# A nanobody against a CopC domain protein, swap by swap

The surface covered by the binder was a face of β-strands and adjoining loops on a CopC domain-containing protein from Actinomycetota, where hydrophobic side chains lay among polar and charged ones. The binder was a 115-residue nanobody. Every structure and outcome described here was computed, and none was measured in a laboratory.

Target sequence: MRNLKVLLLAVGLLLSSNQIAFAHAELIKSFPVANSTLTKSPSFIQLEFGETLTTLRSKTVNSITILDSNSHKIATSKILVKKGIARVEIIDKLKLGRYSIKYRVVSADGHVLKSQFKFTLR

Starting nanobody: QVQLQESGGGLVQAGGSLRLSCAASGSILRNDTGTWYRQAPGKQREWVATMGLGIIIYYASSVEGRFTLSRDNAKNTVYLQMNSLKPEDTAVYYCNLNNKDDRYWGQGTQVTVSS

Here is the predicted structure of the unmutated complex.
């Protein structure tokens, strides 16, 4: 009986720690801002993270992808990574519409950060 | 309002050098990005080099080590020094300044590299 109660408390603490760690290991700042509406076509996507990103094999392990509302990829530069910043240049002016930004980056200590957000150009 | 004018293009032998200029008539803020693109006839426009936020400089793999981006804030001008030019660098070169606002495309400046 005492061992089961201790086990349940330990599991509860581990779950809380995992939630806190997950929340602290993510995107700090983005352009475009997540879920924002823009009135002018952005010429780049820039993501800032709280950790230094790996530059080793960066084009293989790090990515930023922009999709239009039909899930077609928007042409960009290669991913540009320095310190905690990942960036792509958008080659052409965007048409009005809704866009999805998907990213996968790896911190210098090996943590994978993978998520997505949207913005609207109107 | 920022207005951009590209210059410095021309005809050059392979192995030669050119310096392109992108002059702005408005204010260039430290947080503005300066980007060069190029487009060869019949091909899609491609990214060449960017001076990003915080003056971090990036290059396309095809030009890294040969091209150098710089800025003169007193003249509101961004320069692209192109060394060791190759015939595949032949294109119209366009510059762009961007602080989350509209991108401007001028007429560009022609660079032609002969063998």
């Amino acid at each position: 009986m005492r061992n089961l109660k201790v086990l349940l408390l330990a599991v509860g603490l581990l779950l809380s720690s995992n939630q806190i760690a997950f929340a602290h290991a993510e995107l700090i700042k983005s352009f475009p801002v997540a879920n924002s509406t823009l009135t002018k076509s952005p010429s780049f996507i820039q993501l800032e993270f709280g950790e230094t990103l790996t530059t080793l094999r960066s084009k293989t392990v790090n990515s930023i992808t922009i999709l239009d509302s039909n899930s077609h990829k928007i042409a960009t530069s290669k991913i540009l990574v320095k310190k905690g910043i990942a960036r792509v240049e958008i080659i052409d002016k965007l048409k009005l519409g809704r866009y999805s930004i998907k990213y996968r980056v790896v911190s210098a200590d090996g943590h994978v950060l993978k998520s997505q957000f949207k913005f609207t150009l109107r | 309002q920022v207005q951009l004018q590209e210059s410095g293009g021309g005809l050059v032998q392979a192995g030669g050098s050119l310096r392109l200029s992108c002059a702005a008539s408005g204010s260039i803020l430290r947080n503005d990005t300066g980007t060069w693109y190029r487009q060869a006839p019949g091909k899609q426009r491609e990214w060449v080099a960017t001076m990003g936020l915080g003056i971090i400089i990036y290059y396309a793999s095809s030009v890294e080590g040969r091209f150098t981006l710089s800025r003169d804030n007193a003249k509101n001008t961004v320069y692209l020094q192109m060394n060791s030019l190759k015939p595949e660098d032949t294109a119209v070169y366009y510059c762009n300044l961007n602080n989350k606002d509209d991108r401007y495309w001028g007429q560009g400046t022609q660079v032609t590299v002969s063998s």

Residues were numbered sequentially along each chain, without an antibody numbering scheme. At the outset, the nanobody's CDR2 loop lay against target Gln46, Leu80, Lys82 and Glu89, while CDR3 reached target Phe31, Lys40, Ser43 and Phe44. Framework residues added contacts around target Lys78 and Ile91. Each variant carried two swaps in the binder and was compared with the parent sequence, meaning the best design up to that point.

## CDR3 and its neighbours

Here Thr35Asn/Asn98Asp lowered predicted binding. Binder Thr35 had only grazed target Glu89, as binder Asn98 had target Phe44, and the variant could not be placed with confidence. Such faint contacts explained little, although a new carboxylate near Glu89 may have been unwelcome.

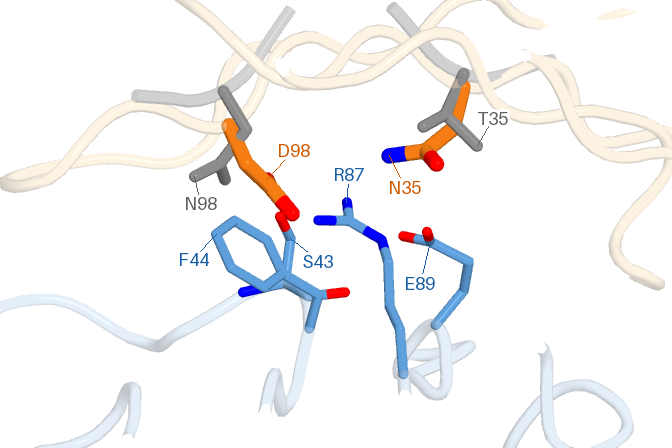
Asn98Asp and Thr35Asn on the parent's pose near target Ser43, Phe44, Arg87 and Glu89, with old side chains gray, new ones orange and target residues blue. Each close-up shows one of several predicted models, with close polar atoms joined by dashes; the text goes by what most predictions agree on, which may be fewer bonds.

According to the model, Thr33Val/Asp102Ile weakened the interface. Binder Thr33 had no stable partner, whereas Asp102 had rested against target Lys40. No reliable pose emerged, perhaps because isoleucine could not complement the lysine's charge, although valine also removed a hydroxyl.

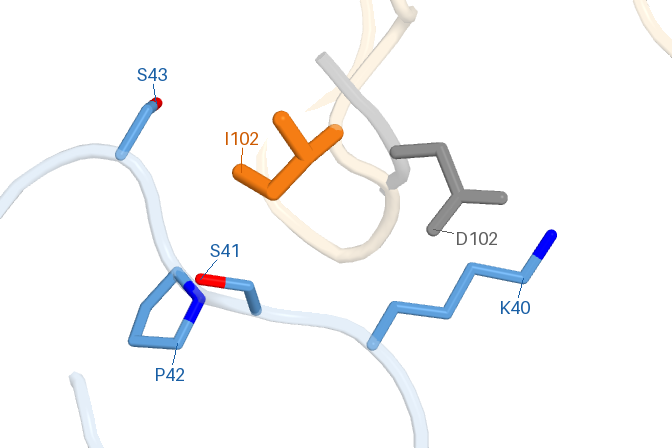
Asp102Ile beside target Lys40, Ser41, Pro42 and Ser43.

Relative to the parent sequence, Lys100Phe/Arg103Lys was predicted to make a poorer binder. Binder Lys100 had lain against target Phe31 and Phe44, and Arg103 had touched target Ser43 and hydrogen-bonded to the Ile90 backbone. The variant's placement was uncertain. A rigid ring may have fitted less well than a flexible chain, or lysine may have lacked arginine's hydrogen-bonding reach.

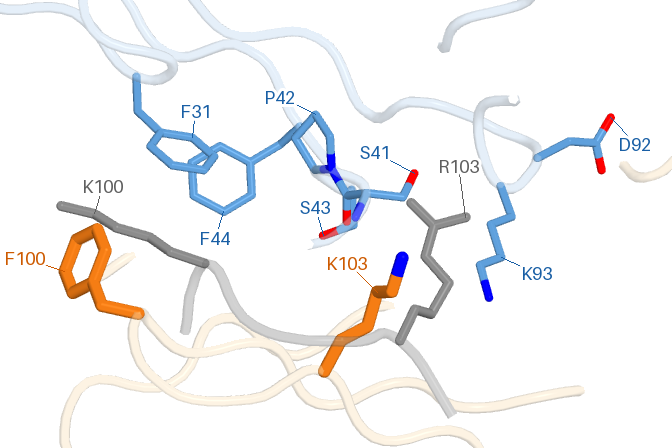
Arg103Lys and Lys100Phe on the parent's pose, near target Phe31, Ser43, Phe44 and Asp92.

For Asp102Glu/Arg103Asn, the prediction was likely worse binding. The binder's contacts with target Lys40, Ser43 and Ile90 could no longer be assigned, as no dependable pose was found. Glutamate preserved the charge at 102, which made the shortening and neutralization of Arg103 the more natural suspect.

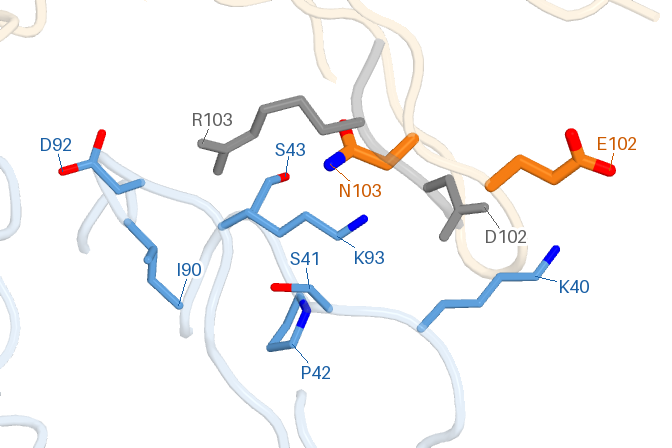
Arg103Asn and Asp102Glu on the parent's pose, near target Lys40, Ser43 and Ile90.

The expected affinity of Thr50Asp/Asn96Pro marked a decline from the parent sequence. Binder Thr50 had hydrogen-bonded to target Glu89, while Asn96 only brushed target Ser43. The variant found no clear position. Aspartate probably put a charge where a neutral group fitted better, and proline may have distorted the base of CDR3. The starting design remained the parent sequence.

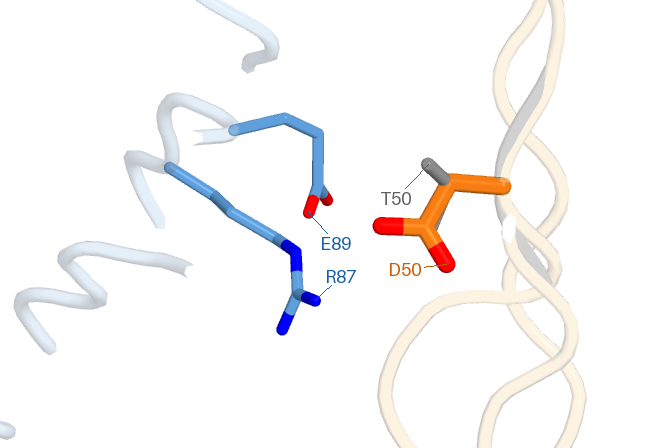
Thr50Asp on the parent's pose, facing target Arg87 and Glu89.

## CDR2 and the strand face

Assessed against the target, Tyr58Phe/Asp101Phe was placed above the parent sequence in predicted binding. Binder Tyr58 had packed only against target Leu80, but Phe58 also reached Val81, Lys82, Ile85 and Arg87. Binder Phe101 kept the aspartate's contact with target Lys40 and added Phe31. Both swaps removed polar groups, which plausibly let the rings settle against hydrophobic residues and the aliphatic stems of basic ones. Neither could be credited alone.

Elsewhere, binder Thr33 gained packing and a hydrogen bond with target Arg87, and binder Leu53 reached target Phe44. In the framework, Tyr37 lost its bond to the target Ile90 backbone, and Trp47 left target Ser77 and Lys78. This variant became the parent sequence.

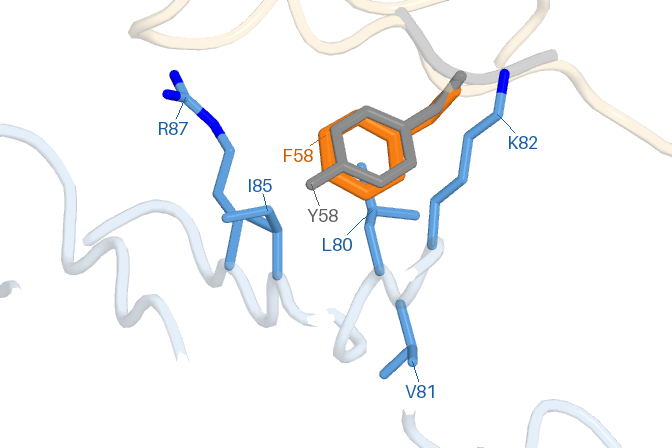
Tyr58Phe among target Leu80, Val81, Lys82, Ile85 and Arg87, with the old binder laid onto the new pose.

Gly52Phe/Lys100Glu sharply lowered predicted binding. Binder Gly52 had barely reached target Gln46 and Arg87. Binder Lys100 had packed against target Phe31 and Phe44, with its backbone bonded to Ser43. No trustworthy pose resulted. A ring in place of glycine could have crowded the interface, but this variant could not separate that from the charge reversal.

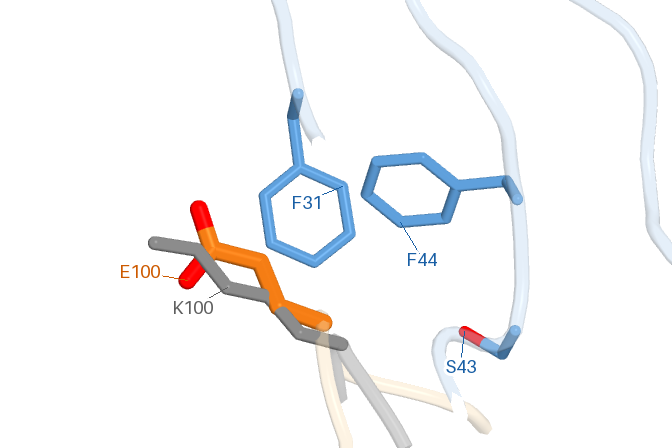
Lys100Glu beside target Phe31, Ser43 and Phe44.

In the model, Leu53Asp/Lys100Glu greatly weakened the interface. Binder Leu53 had joined Lys100 against target Phe31 and Phe44, and had also packed on target Gln46 and bonded to it through the backbone. The variant's pose was unresolved. A short, charged aspartate was probably a poor substitute for leucine against aromatic rings.

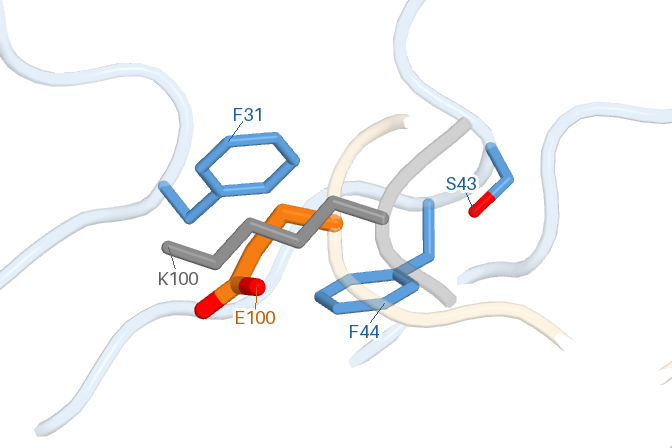
Lys100Glu with target Phe31, Ser43 and Phe44.

Compared with the parent sequence, Gly52Phe/Leu53Asp gave a poorer predicted binder. Binder Phe52 packed against target Arg87, but Asp53 kept none of the leucine's contacts. Binder Phe58 lost target Arg87, suggesting that the new ring had displaced it. Binder Asn98 and Arg103 lost hydrogen bonds to target Ser43, although Arg103 gained one to the Pro42 backbone. The contacts did not explain why this pairing cost less than the preceding two.

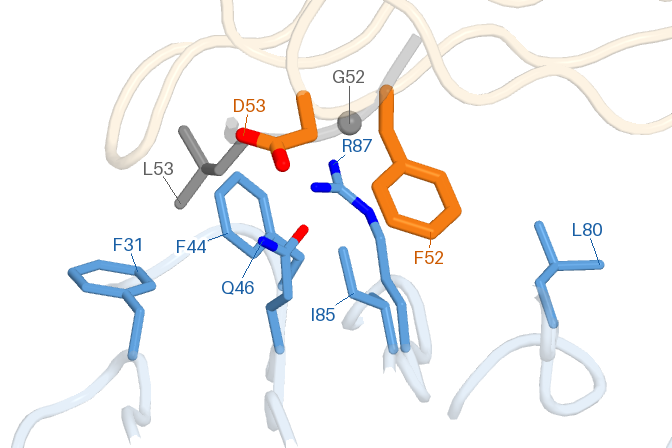
Leu53Asp and Gly52Phe near target Phe31, Phe44, Gln46 and Arg87.

The forecast for Gly52Phe/Ile55Arg was much worse binding. Binder Ile55 had no lasting target contact to lose, and the variant could not be positioned reliably. Phe52 had now appeared with three different partner swaps and fared worse each time, suggesting little room for bulk near target Gln46 and Arg87.

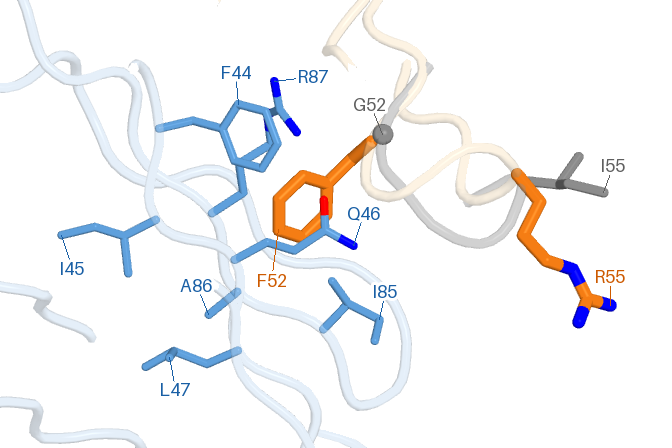
Gly52Phe and Ile55Arg on the parent's pose, near target Gln46, Ile85 and Arg87.

## Around the target's Phe31, Ser43 and Arg87

For Thr33Ala/Phe101Tyr, expected affinity declined steeply from the parent sequence. Binder Thr33 had packed against target Phe44 and Arg87 and hydrogen-bonded to the latter, while Phe101 lay against target Phe31 and Lys40. No convincing pose remained. Alanine offered no side-chain hydrogen bond, and tyrosine added a hydroxyl to a largely nonpolar contact, so either could have been responsible.

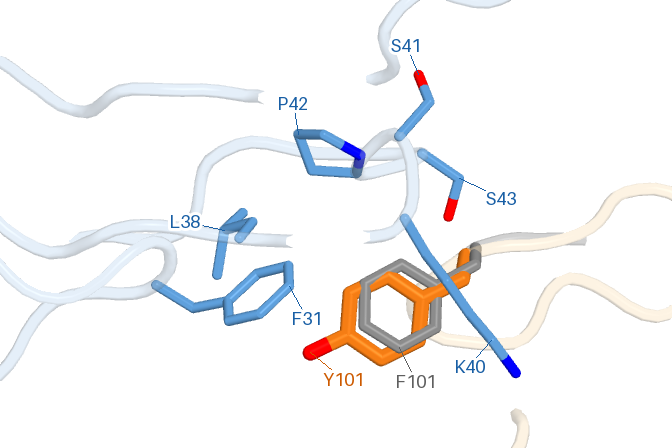
Phe101Tyr beside target Phe31, Leu38 and Lys40.

The prediction placed Gly52Ser/Asn98Glu far below the parent sequence. In that parent, binder Asn98 hydrogen-bonded to target Ser43 and Glu89 and packed against Phe44. The variant had no settled placement. Glutamate could not donate hydrogen bonds as the amide could and would be expected to repel Glu89, while even serine may have been too large at binder position 52.

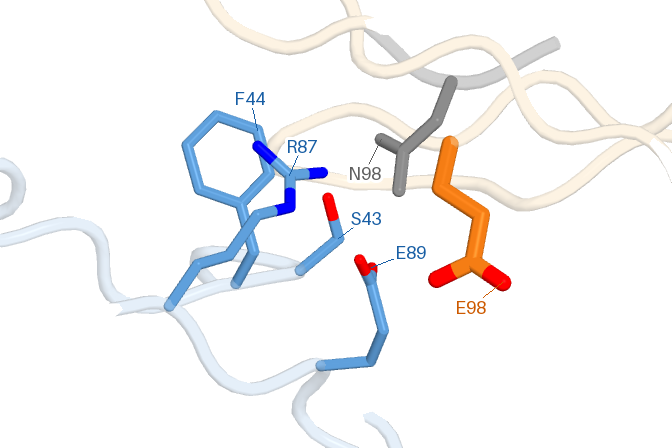
Asn98Glu on the parent's pose, near target Ser43, Phe44, Arg87 and Glu89.

Here Thr50Asp/Phe101Leu lowered predicted binding considerably. Binder Thr50 now packed against target Leu80 and Arg87, and the variant gave no credible pose. Aspartate had therefore fared poorly in two backgrounds, consistent with a cost for burying charge there even near an arginine. Leucine at 101 also gave up the flat ring that had met target Phe31 and Lys40.

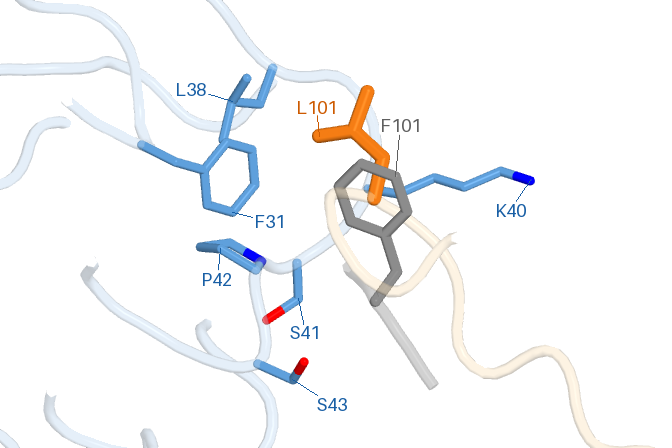
Phe101Leu beside target Phe31, Leu38 and Lys40.

The model indicated that Ile55Arg/Lys100Glu greatly strengthened the interface. Binder Arg55, like the isoleucine, made no steady target contact. Glu100 kept the lysine's packing against target Phe31 and Phe44 and its backbone bonds to Ser43, suggesting that these depended on the aliphatic stem and main chain. Binder Phe101 gained a backbone hydrogen bond to target Lys93, while Arg103 lost its packing on target Ser43 and its bond to the Ile90 backbone.

These small changes did not account for so large a gain, although an acid may have suited this lysine-rich target better at position 100. Both swaps had appeared in earlier losing variants, which now pointed more firmly to their partners, Phe52 and Asp53. The pair was carried forward as the new parent sequence.

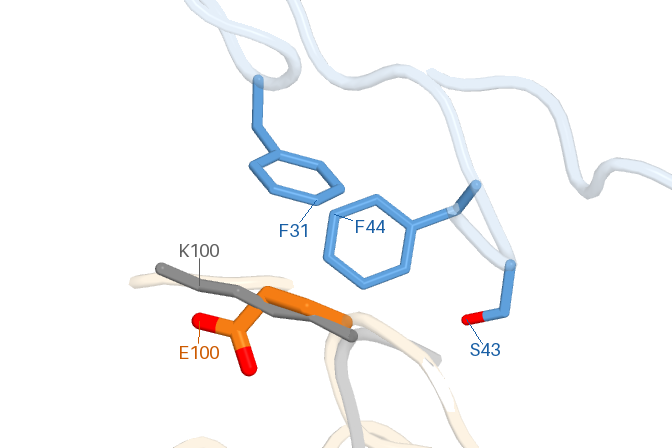
Lys100Glu against target Phe31, Ser43 and Phe44.

## The strand around the target's Leu80 and Lys82

Relative to the parent sequence, Ile56Asp/Phe58Asp was expected to bind far more poorly. Binder Ile56 had packed against target Lys82 and Ile85, whereas Asp56 only skimmed Val81 and Lys82. Binder Asp58 abandoned the ring's contacts for a salt bridge with target Lys59, and the pose shifted. Binder Trp47 and Thr50 left target Leu80, and binder Leu53 traded target Phe44 for Ile85 and Arg87. The salt bridge apparently could not repay the lost hydrophobic packing.

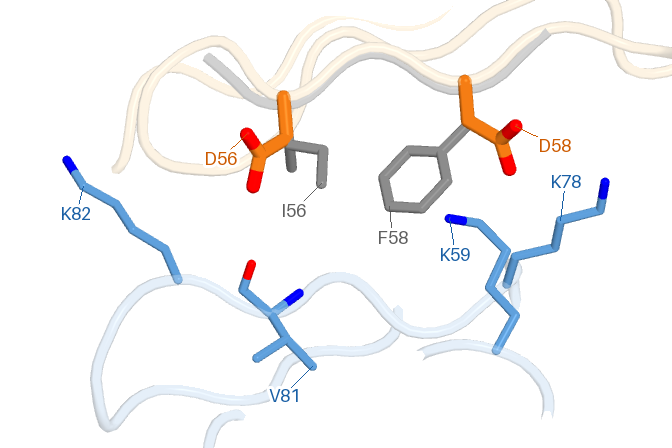
Phe58Asp and Ile56Asp near target Lys59, Lys78, Val81 and Lys82, with the old binder laid onto the new pose.

Ile56Pro/Asn99Ile came out as likely to bind much worse. Binder Pro56 kept target Ile85 but lost Lys82, and Ile99 lacked the asparagine's backbone bond to target Ser43. Binder Glu100 also lost target Phe31 and its backbone pairing with Ser43, and binder Asn98 lost its bond to target Glu89. New packing by binder Thr50 and Asn98 did not compensate. The branched isoleucine may have pulled the CDR3 backbone out of register.

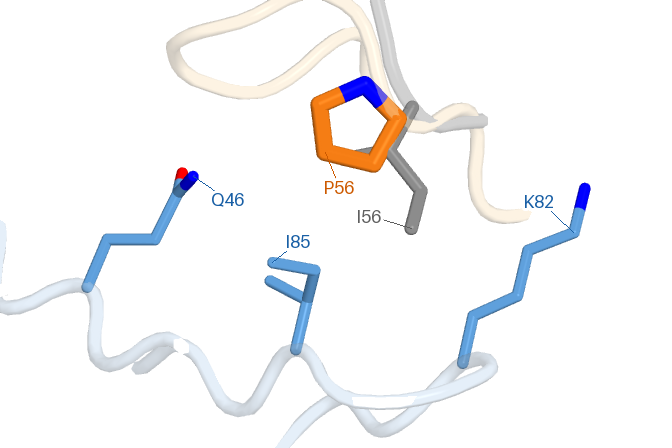
Ile56Pro near target Gln46, Lys82 and Ile85.

With Phe58Asn/Phe101Glu, computed affinity fell far from that of the parent sequence. The binder's two rings had covered separate target patches, one around Leu80 and the other at Phe31 and Lys40. With smaller polar groups at both, no pose was well supported, presumably because too little nonpolar contact remained.

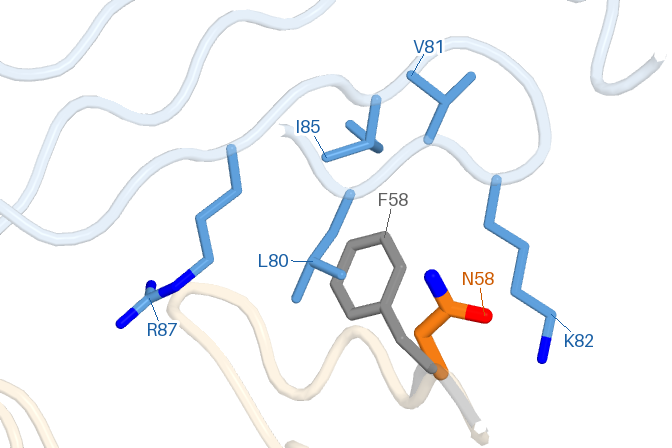
Phe58Asn on the parent's pose, among target Leu80, Val81, Lys82, Ile85 and Arg87.

Leu53Ser/Ile56Asp ranked far below the parent sequence in predicted binding. Binder Leu53 had covered target Phe44 and Gln46, and Ile56 had covered target Lys82 and Ile85. The variant's placement was doubtful. As in the earlier polar swaps at these positions, lost hydrophobic bulk was the likeliest cause.

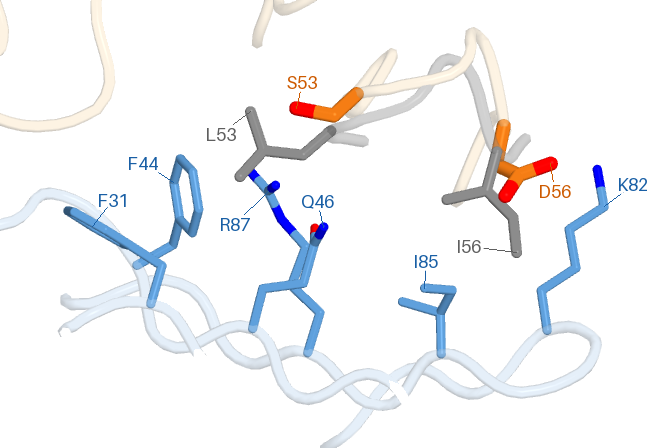
Ile56Asp and Leu53Ser near target Phe44, Gln46, Lys82 and Ile85.

Here Phe58Tyr/Asn98Asp lowered predicted binding steeply. The first swap restored a hydroxyl to the binder ring lying against target Leu80, Val81, Lys82 and Arg87. The second made an acid of the amide bonded to target Ser43 and Glu89. No firm pose was obtained. Tyr58 had been compatible with binding in the starting model, whereas every acid at 98 had accompanied a loss, so repulsion from Glu89 was the stronger suspect.

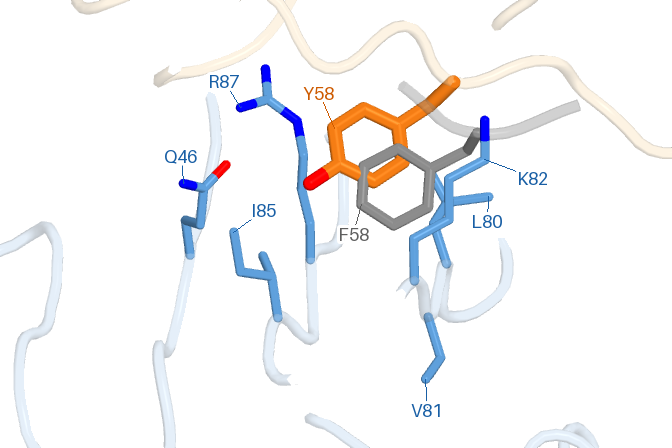
Phe58Tyr on the parent's pose, near target Leu80, Val81, Lys82 and Arg87.

## What the target asked of a binder

The best design carried Ile55Arg/Tyr58Phe/Lys100Glu/Asp101Phe. It was predicted to bind far better than the starting nanobody, with moderate confidence in the modelled interface.

Final nanobody: QVQLQESGGGLVQAGGSLRLSCAASGSILRNDTGTWYRQAPGKQREWVATMGLGRIIFYASSVEGRFTLSRDNAKNTVYLQMNSLKPEDTAVYYCNLNNEFDRYWGQGTQVTVSS

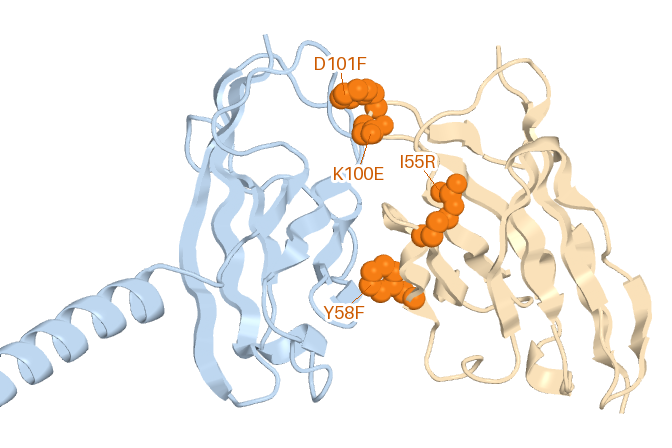
The final complex, with the target pale blue, the binder pale orange and the side chains changed from the start as orange spheres.

The predictions favored hydrophobic cover on two target patches. On the one spanning target Leu80 to Arg87, they favored phenylalanine at binder position 58 and isoleucine at 56, supported by Trp47 and Thr50. On the one formed by target Phe31, Lys40 and Phe44, they favored binder Leu53, Phe101 and the stem of Glu100, the last together with Arg55 outside the contact surface.

Hydrogen bonds and a salt bridge completed the favored interface. Binder Thr33 bonded to target Arg87, the backbone of binder residues 99 and 100 held target Ser43, and binder Asn98 and Arg103 each engaged both Ser43 and Glu89. Because swaps came in pairs, these preferences remained inferences. The predictions argued against enlarging binder Gly52, shortening Arg103, placing acids at 50 or 98, and putting small polar or charged side chains at 53, 56, 58 or 101, even where a target lysine offered a possible salt bridge.